# Fitting a nanobody to a Deinococcus DUF4333 protein

A surface that mixes greasy side chains with charges and exposed backbone poses a double problem. A binder must cover the nonpolar atoms closely while leaving the neighbouring polar groups with partners, whether protein or water. The site studied here, a helical face and adjoining loop on a DUF4333 domain-containing protein from Deinococcus, was of this kind, and the binder was a 125-residue nanobody. All structures and effects were computed, by comparing predicted interfaces, and none was measured.

Target sequence: MTRPHLLLLLPCLLLTACKRGEVSDTDRQQTIQTQAIRYVQIAQVAAVNAFAEQGQKALPPTPCDDPMFGLKPGRVFTVQSCTLRTDDRGQATVAATFKEGFAVLGDAQGVRVVPEGDLPPLN

Starting nanobody: QVQLVETGGGLVQAGGSLRLSCAASGRPLSHLSMAWFRQAPGTEREFVALINLYEDAYYADSVKGRFVISRDNDKNMAYLQMNSLKSEDTAIYYCGAGLKPNPPVRGLEKKVDYWGQGTQVTVSS

Residues are numbered sequentially along each chain, without an antibody numbering scheme. In the starting model, the target offered Ile42, Val45 and Leu71 as nonpolar surface, with Asn49, Glu53, Lys72 and the backbone of Met68 and Gly70 as polar partners. All three binding loops of the nanobody, CDR1 to CDR3, took part. Each round altered the best design so far and was compared with it.

## Round 1: L32F/K111R

L32F/K111R left the nanobody about as good a binder, by prediction. Neither position 32 in CDR1 nor position 111 in CDR3 made steady contact with the target, before or after, which probably explains why a larger hydrophobe and a different cation mattered so little. The binder's Pro101 gained a contact with target Gly70, to no evident benefit. The starting design was retained.

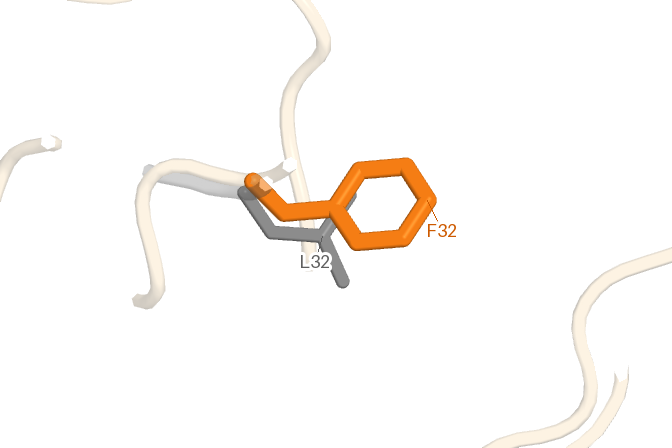
L32F in close-up, with the old side chain gray and the new one orange; target residues, blue in these views, are too distant to appear here. The close-ups each come from a single predicted structure, whose polar contacts are dashed; the discussion ignores those that don't recur across predictions.

## Round 2: R27N

The R27N mutant looked like a step backward in the predictions. Arg27, in CDR1, had hydrogen-bonded to target Asn49. Asparagine can form such bonds too, but it is much shorter and found no steady partner, suggesting a problem of reach. In CDR3, Pro101 also lost touch with target Leu71, and Asn102 with target Lys72. Arg27 stayed.

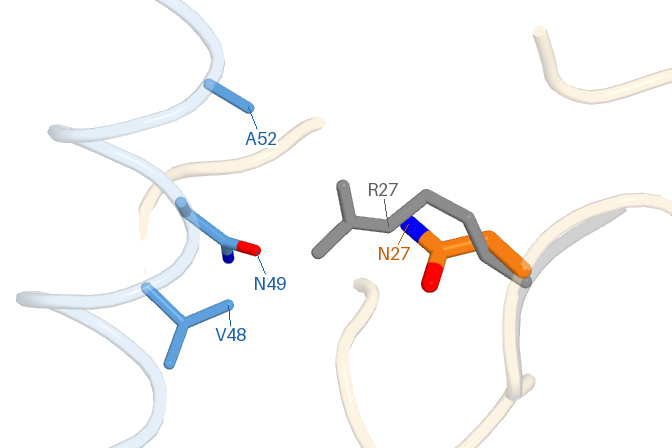
R27N beside target Val48, Asn49 and Ala52.

## Round 3: Y54W/L99M

Binding was modelled for Y54W/L99M, and the pair helped. In CDR2, Tyr54 had rested against target Ile42 and Lys72 and hydrogen-bonded to the Lys72 backbone. Tryptophan gave up that bond but extended the packing to Leu71, as its broader ring might be expected to do. In CDR3, Met99 reproduced the contacts of leucine: a backbone hydrogen bond to target Asn49 and packing against Asn49 and Glu53.

The visible change was thus at position 54, although this round could not divide the credit. Both substitutions were carried forward.

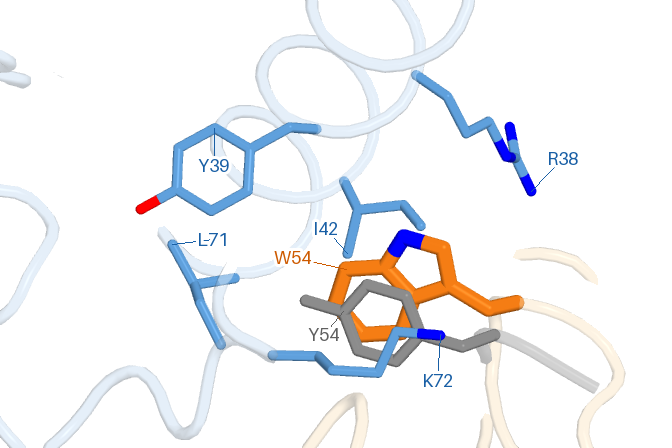
Y54W among target Arg38, Tyr39, Ile42, Leu71 and Lys72.

## Round 4: R27Y

Following R27Y, the nanobody was predicted to bind more tightly. Like arginine, tyrosine hydrogen-bonded to target Asn49, but it also lay against that residue and against Ala52. A long side chain with a polar tip and a flat ring apparently served both the amide and the small nonpolar surface beside it, and a positive charge was evidently dispensable. Tyr27 joined Trp54 and Met99 in the best design so far.

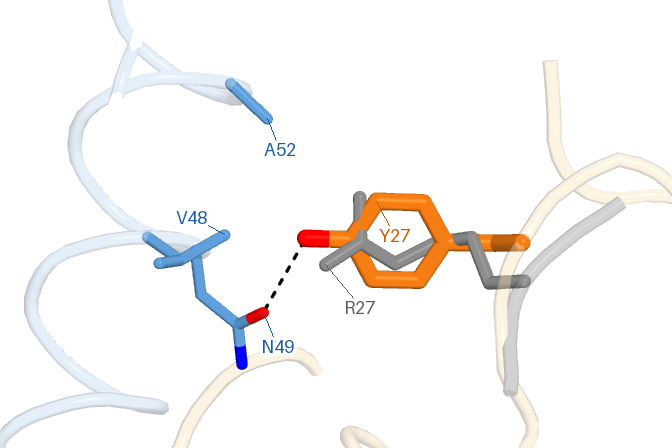
R27Y beside target Val48, Asn49 and Ala52.

## Round 5: L53I/P101D

With L53I/P101D, the binder held the target far less firmly in the prediction, and no reliable binding arrangement emerged. In the best design so far, Leu53 of CDR2 covered target Ile42 and Val45 while its backbone hydrogen-bonded to Arg38. Pro101 of CDR3 sat against target Ile42 and Leu71.

A carboxylate would be costly to bury among those hydrocarbons, and isoleucine branches closer to the backbone than leucine does. Either change could have contributed, and both were discarded.

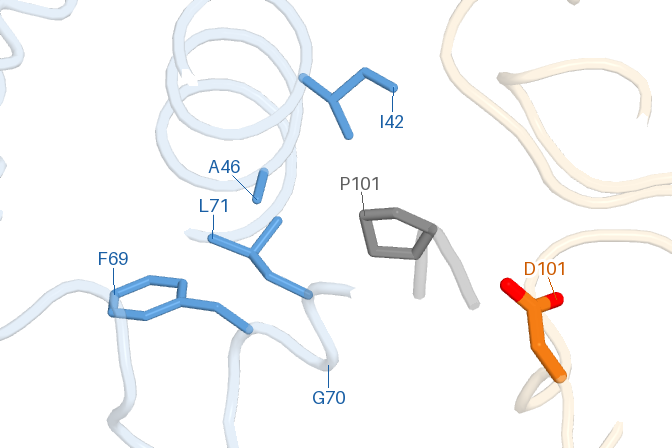
P101D laid onto the earlier design's pose, with target Ile42, Ala46, Phe69, Gly70 and Leu71.

## Round 6: Y27S

With Y27S, the computed hold on the target loosened sharply, and the nanobody could no longer be placed with confidence. Serine kept a hydroxyl but lacked the ring that had carried it to target Asn49 and covered Ala52. As with asparagine earlier, a short polar side chain seemed unable to span the gap. Tyr27 was retained.

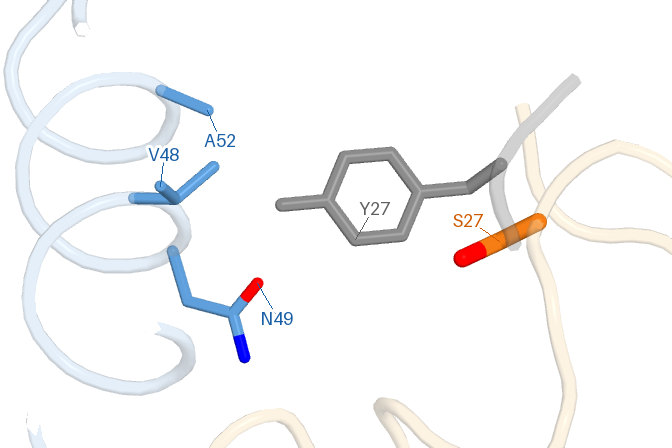
Y27S near target Val48, Asn49 and Ala52.

## Round 7: H31Y/P101V

H31Y/P101V left a far weaker predicted binder, in a shifted pose. His31 of CDR1 had touched target Val45 and bonded through its backbone to Asn49. Tyr31 instead lay against Gln41 and Val45 and hydrogen-bonded to Gln44. Val101 kept proline's contact with target Ile42, exchanged Leu71 for Val45 and Ala46, and made a backbone bond to Asn49.

Elsewhere, the binder's Ser30 gained a backbone bond to target Arg38, and Lys100 a salt bridge to Glu53. However, Tyr27 and Met99 lost their packing against target Asn49, Tyr27 lost its hydrogen bond as well, and the binder's Arg71 approached the like-charged Arg38. The new contacts apparently could not repay these costs, and the pair was dropped.

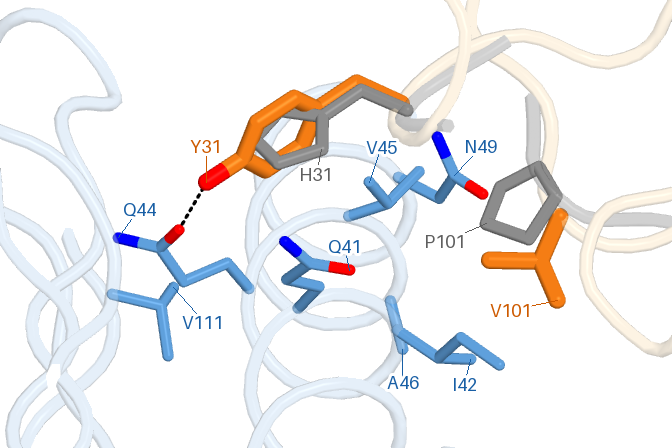
P101V and H31Y, with the old binder laid onto the new pose, among target Gln41, Ile42, Gln44, Val45, Ala46, Asn49 and Val111.

## Round 8: N102W

The N102W mutant looked, in the model, like a large step backward. Asn102 of CDR3 had formed a backbone-to-backbone hydrogen bond with target Gly70 and leaned against Lys72, whereas tryptophan made no lasting contact. Leu53 lost its links to target Arg38 and Val45, and Pro101 left Ile42, although Lys100 gained a salt bridge to Glu53. The bulky ring may have disturbed the seating of the whole loop, showing how a backbone bond can depend on the side chain. Asn102 stayed.

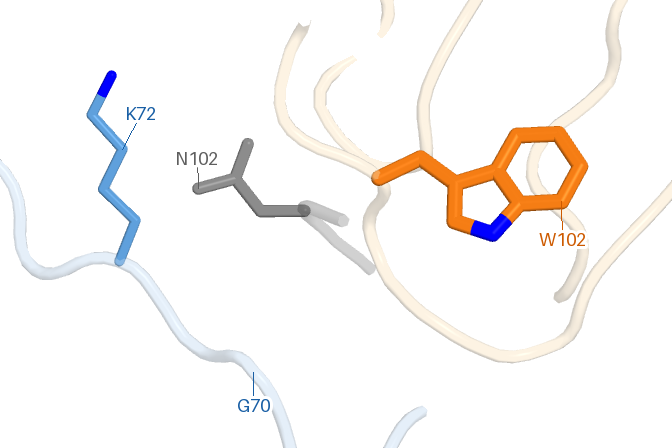
N102W beside target Gly70 and Lys72.

## Round 9: L53F

Binding was modelled for L53F, which hurt it badly. Phenylalanine preserved leucine's backbone bond to target Arg38 and its packing against Ile42 and Val45, so the local contacts did not explain the result. In CDR3, Pro101 gained contact with target Gly70 while Asn102 lost its backbone bond to that residue. The larger ring may have nudged the neighbouring loop out of register. Leu53 was kept.

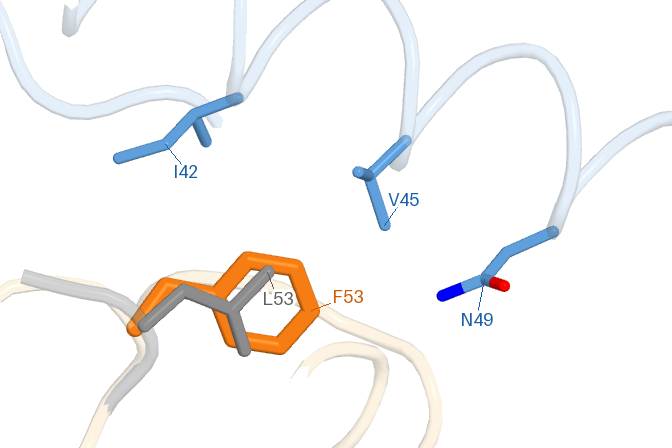
L53F with target Ile42, Val45 and Asn49.

## Round 10: H31S/K100Y

Following H31S/K100Y, the nanobody was expected to bind far less tightly. Ser31 retained the backbone bond to target Asn49 but lost histidine's contact with Val45. Lys100 of CDR3 had lain along target Met68 and hydrogen-bonded to its backbone. Tyr100 bonded to the Pro67 backbone instead and touched Met68 and Gly70, while the binder's Asn102 lost contact with target Lys72. Both the uncovered valine and the displaced bond were plausible causes, and neither substitution was adopted.

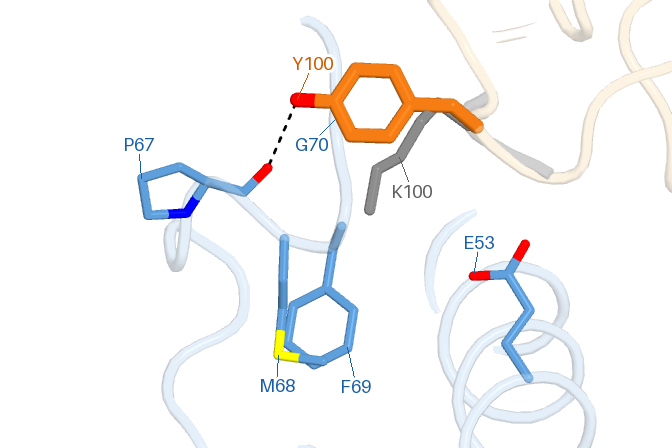
K100Y among target Glu53, Pro67, Met68, Phe69 and Gly70.

## Round 11: D56F/P101F

With D56F/P101F, the modelled binder held the target much less firmly and had no dependable pose. The first substitution removed the CDR2 carboxylate that had formed a salt bridge with target Lys72. The second put a large aromatic group where the compact proline had met target Ile42 and Leu71. Lost charge pairing, crowding or both could have been responsible. The pair was set aside.

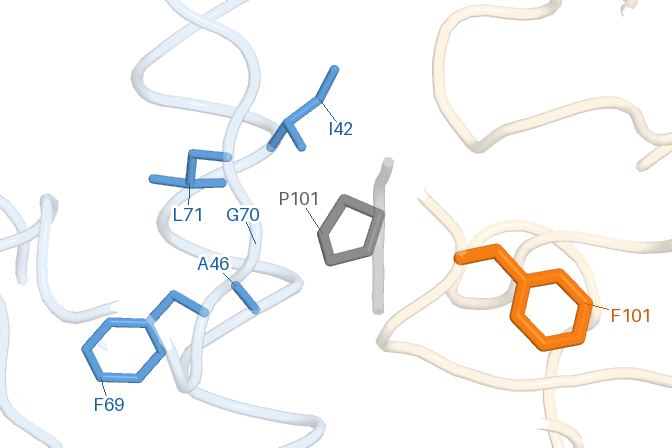
P101F laid onto the earlier design's pose, with target Ile42, Ala46, Phe69, Gly70 and Leu71.

## Round 12: W54Y

With W54Y, the predicted hold loosened. Tyrosine recovered its hydrogen bond to the backbone of target Lys72 and still touched Ile42 and Lys72, but it gave up Leu71. The binder's Asn102 also lost its backbone bond to target Gly70.

Because Met99 remained in place, this reversal isolated the value of tryptophan. Broader nonpolar coverage appeared to be worth more here than tyrosine's hydrogen bond, and Trp54 was retained.

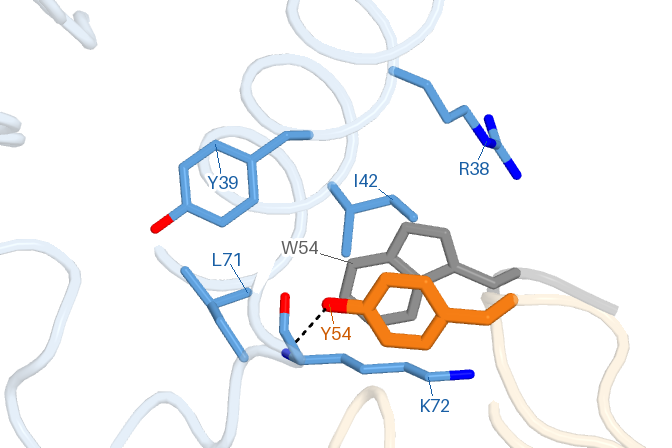
W54Y among target Arg38, Tyr39, Ile42, Leu71 and Lys72.

## Round 13: L53F/P101M

L53F/P101M left a much weaker binder by prediction, with no trustworthy placement on the target. Leu53 and Pro101 had shared target Ile42, and both were replaced with larger residues. Methionine also removed proline's restraint on the CDR3 backbone. Since L53F had been very damaging alone, little could be concluded about Met101. Neither was carried forward.

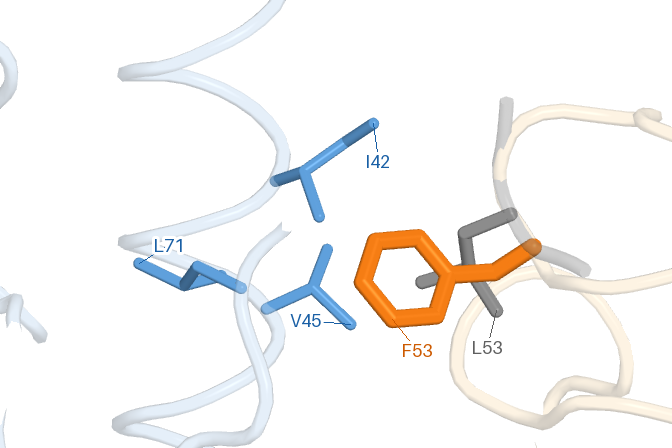
L53F laid onto the earlier design's pose, with target Ile42, Val45 and Leu71.

## Round 14: Y27P/M99D

The Y27P/M99D mutant looked like a major setback in the calculation, which gave no convincing complex. Both original residues had engaged target Asn49. Proline lacked the reach and hydroxyl of Tyr27, while aspartate put a negative charge where Met99 had rested against target Glu53. Lost contacts and repulsion were both reasonable suspects, and the pair was rejected.

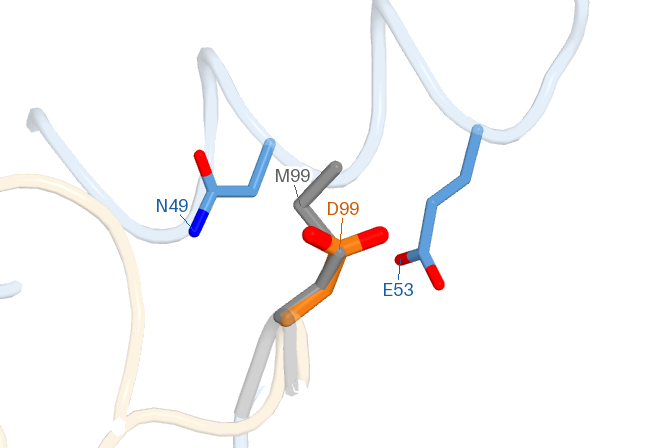
M99D laid onto the earlier design's pose, with target Asn49 and Glu53.

## Round 15: M99W/P101L

Binding was modelled for M99W/P101L, which hurt it severely and left the pose uncertain. Met99 had fitted against target Asn49 and Glu53, and Pro101 against Ile42 and Leu71. Both replacements were hydrophobic, but their extra bulk, or the loss of proline's stiffness, may have kept CDR3 from settling into place. Their separate effects were unresolved, and both were discarded.

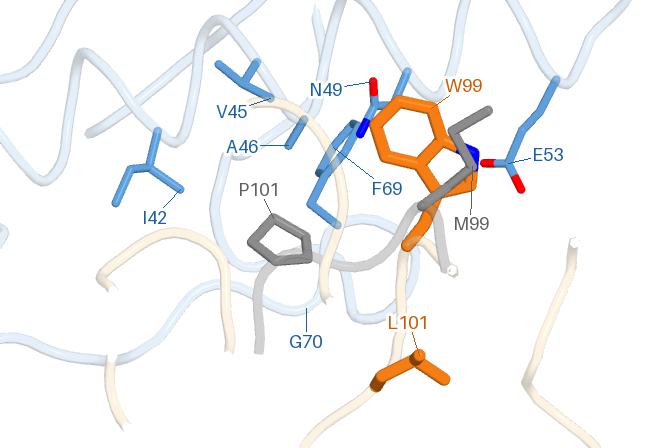
M99W and P101L laid onto the earlier design's pose, with target Ile42, Val45, Ala46, Asn49, Glu53, Phe69 and Gly70.

## Round 16: D56F

Following D56F, the nanobody was predicted to bind far less tightly. The salt bridge to target Lys72 disappeared, phenylalanine found no steady contact in its place, and the binder's Asn102 lost its backbone bond to target Gly70. This substitution was therefore harmful even with Pro101 intact. The charge pair may have helped secure the nanobody against the target loop, and Asp56 stayed.

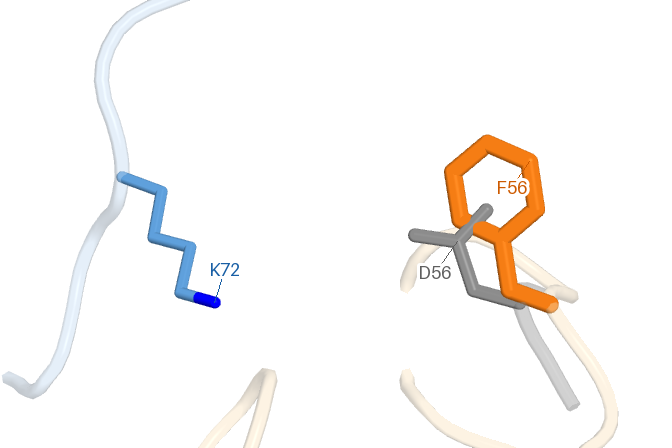
D56F near target Lys72.

## Round 17: K100F

With K100F, the binder held the target far less firmly in the model, and its position became unreliable. Phenylalanine offered nonpolar surface but could not replace lysine's hydrogen bond to the backbone of target Met68. Together with the earlier Tyr100 variant, this suggested a preference for a slender, flexible donor, perhaps helped by its positive charge near target Glu53. Lys100 was kept.

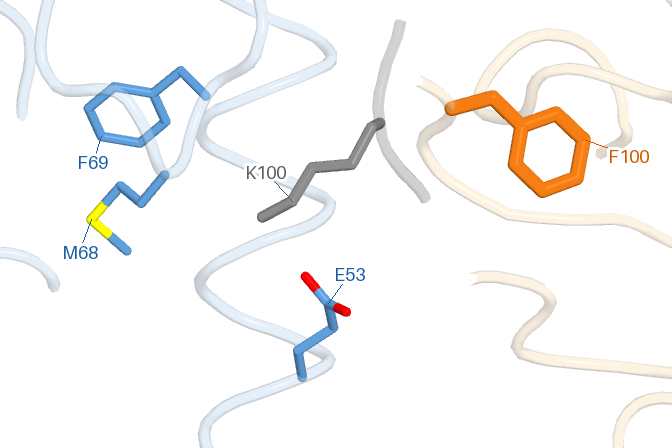
K100F laid onto the earlier design's pose, with target Glu53, Met68 and Phe69.

## What this target wants from a binder

The best design overall was that of round 4, carrying R27Y/Y54W/L99M. It was predicted to bind far better than the starting nanobody, with a confidently modelled interface.

Final nanobody: QVQLVETGGGLVQAGGSLRLSCAASGYPLSHLSMAWFRQAPGTEREFVALINLWEDAYYADSVKGRFVISRDNDKNMAYLQMNSLKSEDTAIYYCGAGMKPNPPVRGLEKKVDYWGQGTQVTVSS

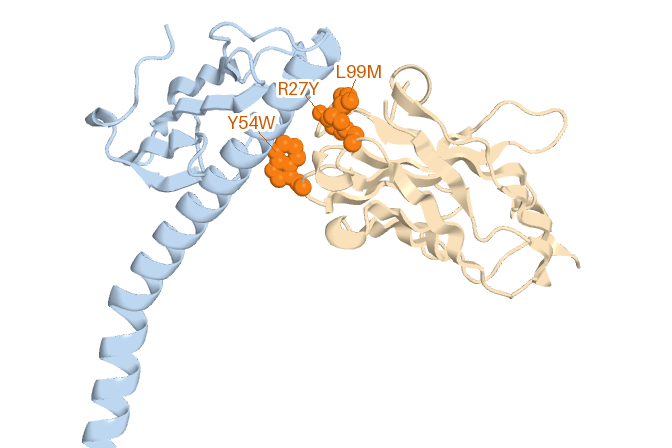
The final complex, with the target pale blue, the binder pale orange and the side chains that differ from the start as orange spheres.

The predictions favored closely fitted cover over the target's Ile42, Val45 and Leu71, supplied by the binder's Leu53, Trp54, Pro101 and His31. A broad ring suited position 54, whereas position 53 preferred leucine to phenylalanine. Every variant lacking Pro101 fared much worse, though each carried a second substitution, and the same caveat applied to His31.

Around target Asn49, the predictions favored a long hydrogen-bonding residue at binder position 27, best of all tyrosine, which also covered Ala52. The backbones of His31 and Met99 bonded to the same asparagine, but methionine was never shown to surpass leucine. Along the target loop, the preferred partners were Asp56 for the charge of Lys72, Lys100 for the Met68 backbone and Asn102 for the Gly70 backbone. The binder's Asp113 remained near the like-charged target Glu53, a possible liability that went untested.

The changes to avoid, by these predictions, were short side chains at binder position 27 and aromatic replacements at 53, 56, 100 and 102. Added bulk was favored where it extended an existing contact and left the surrounding network in place.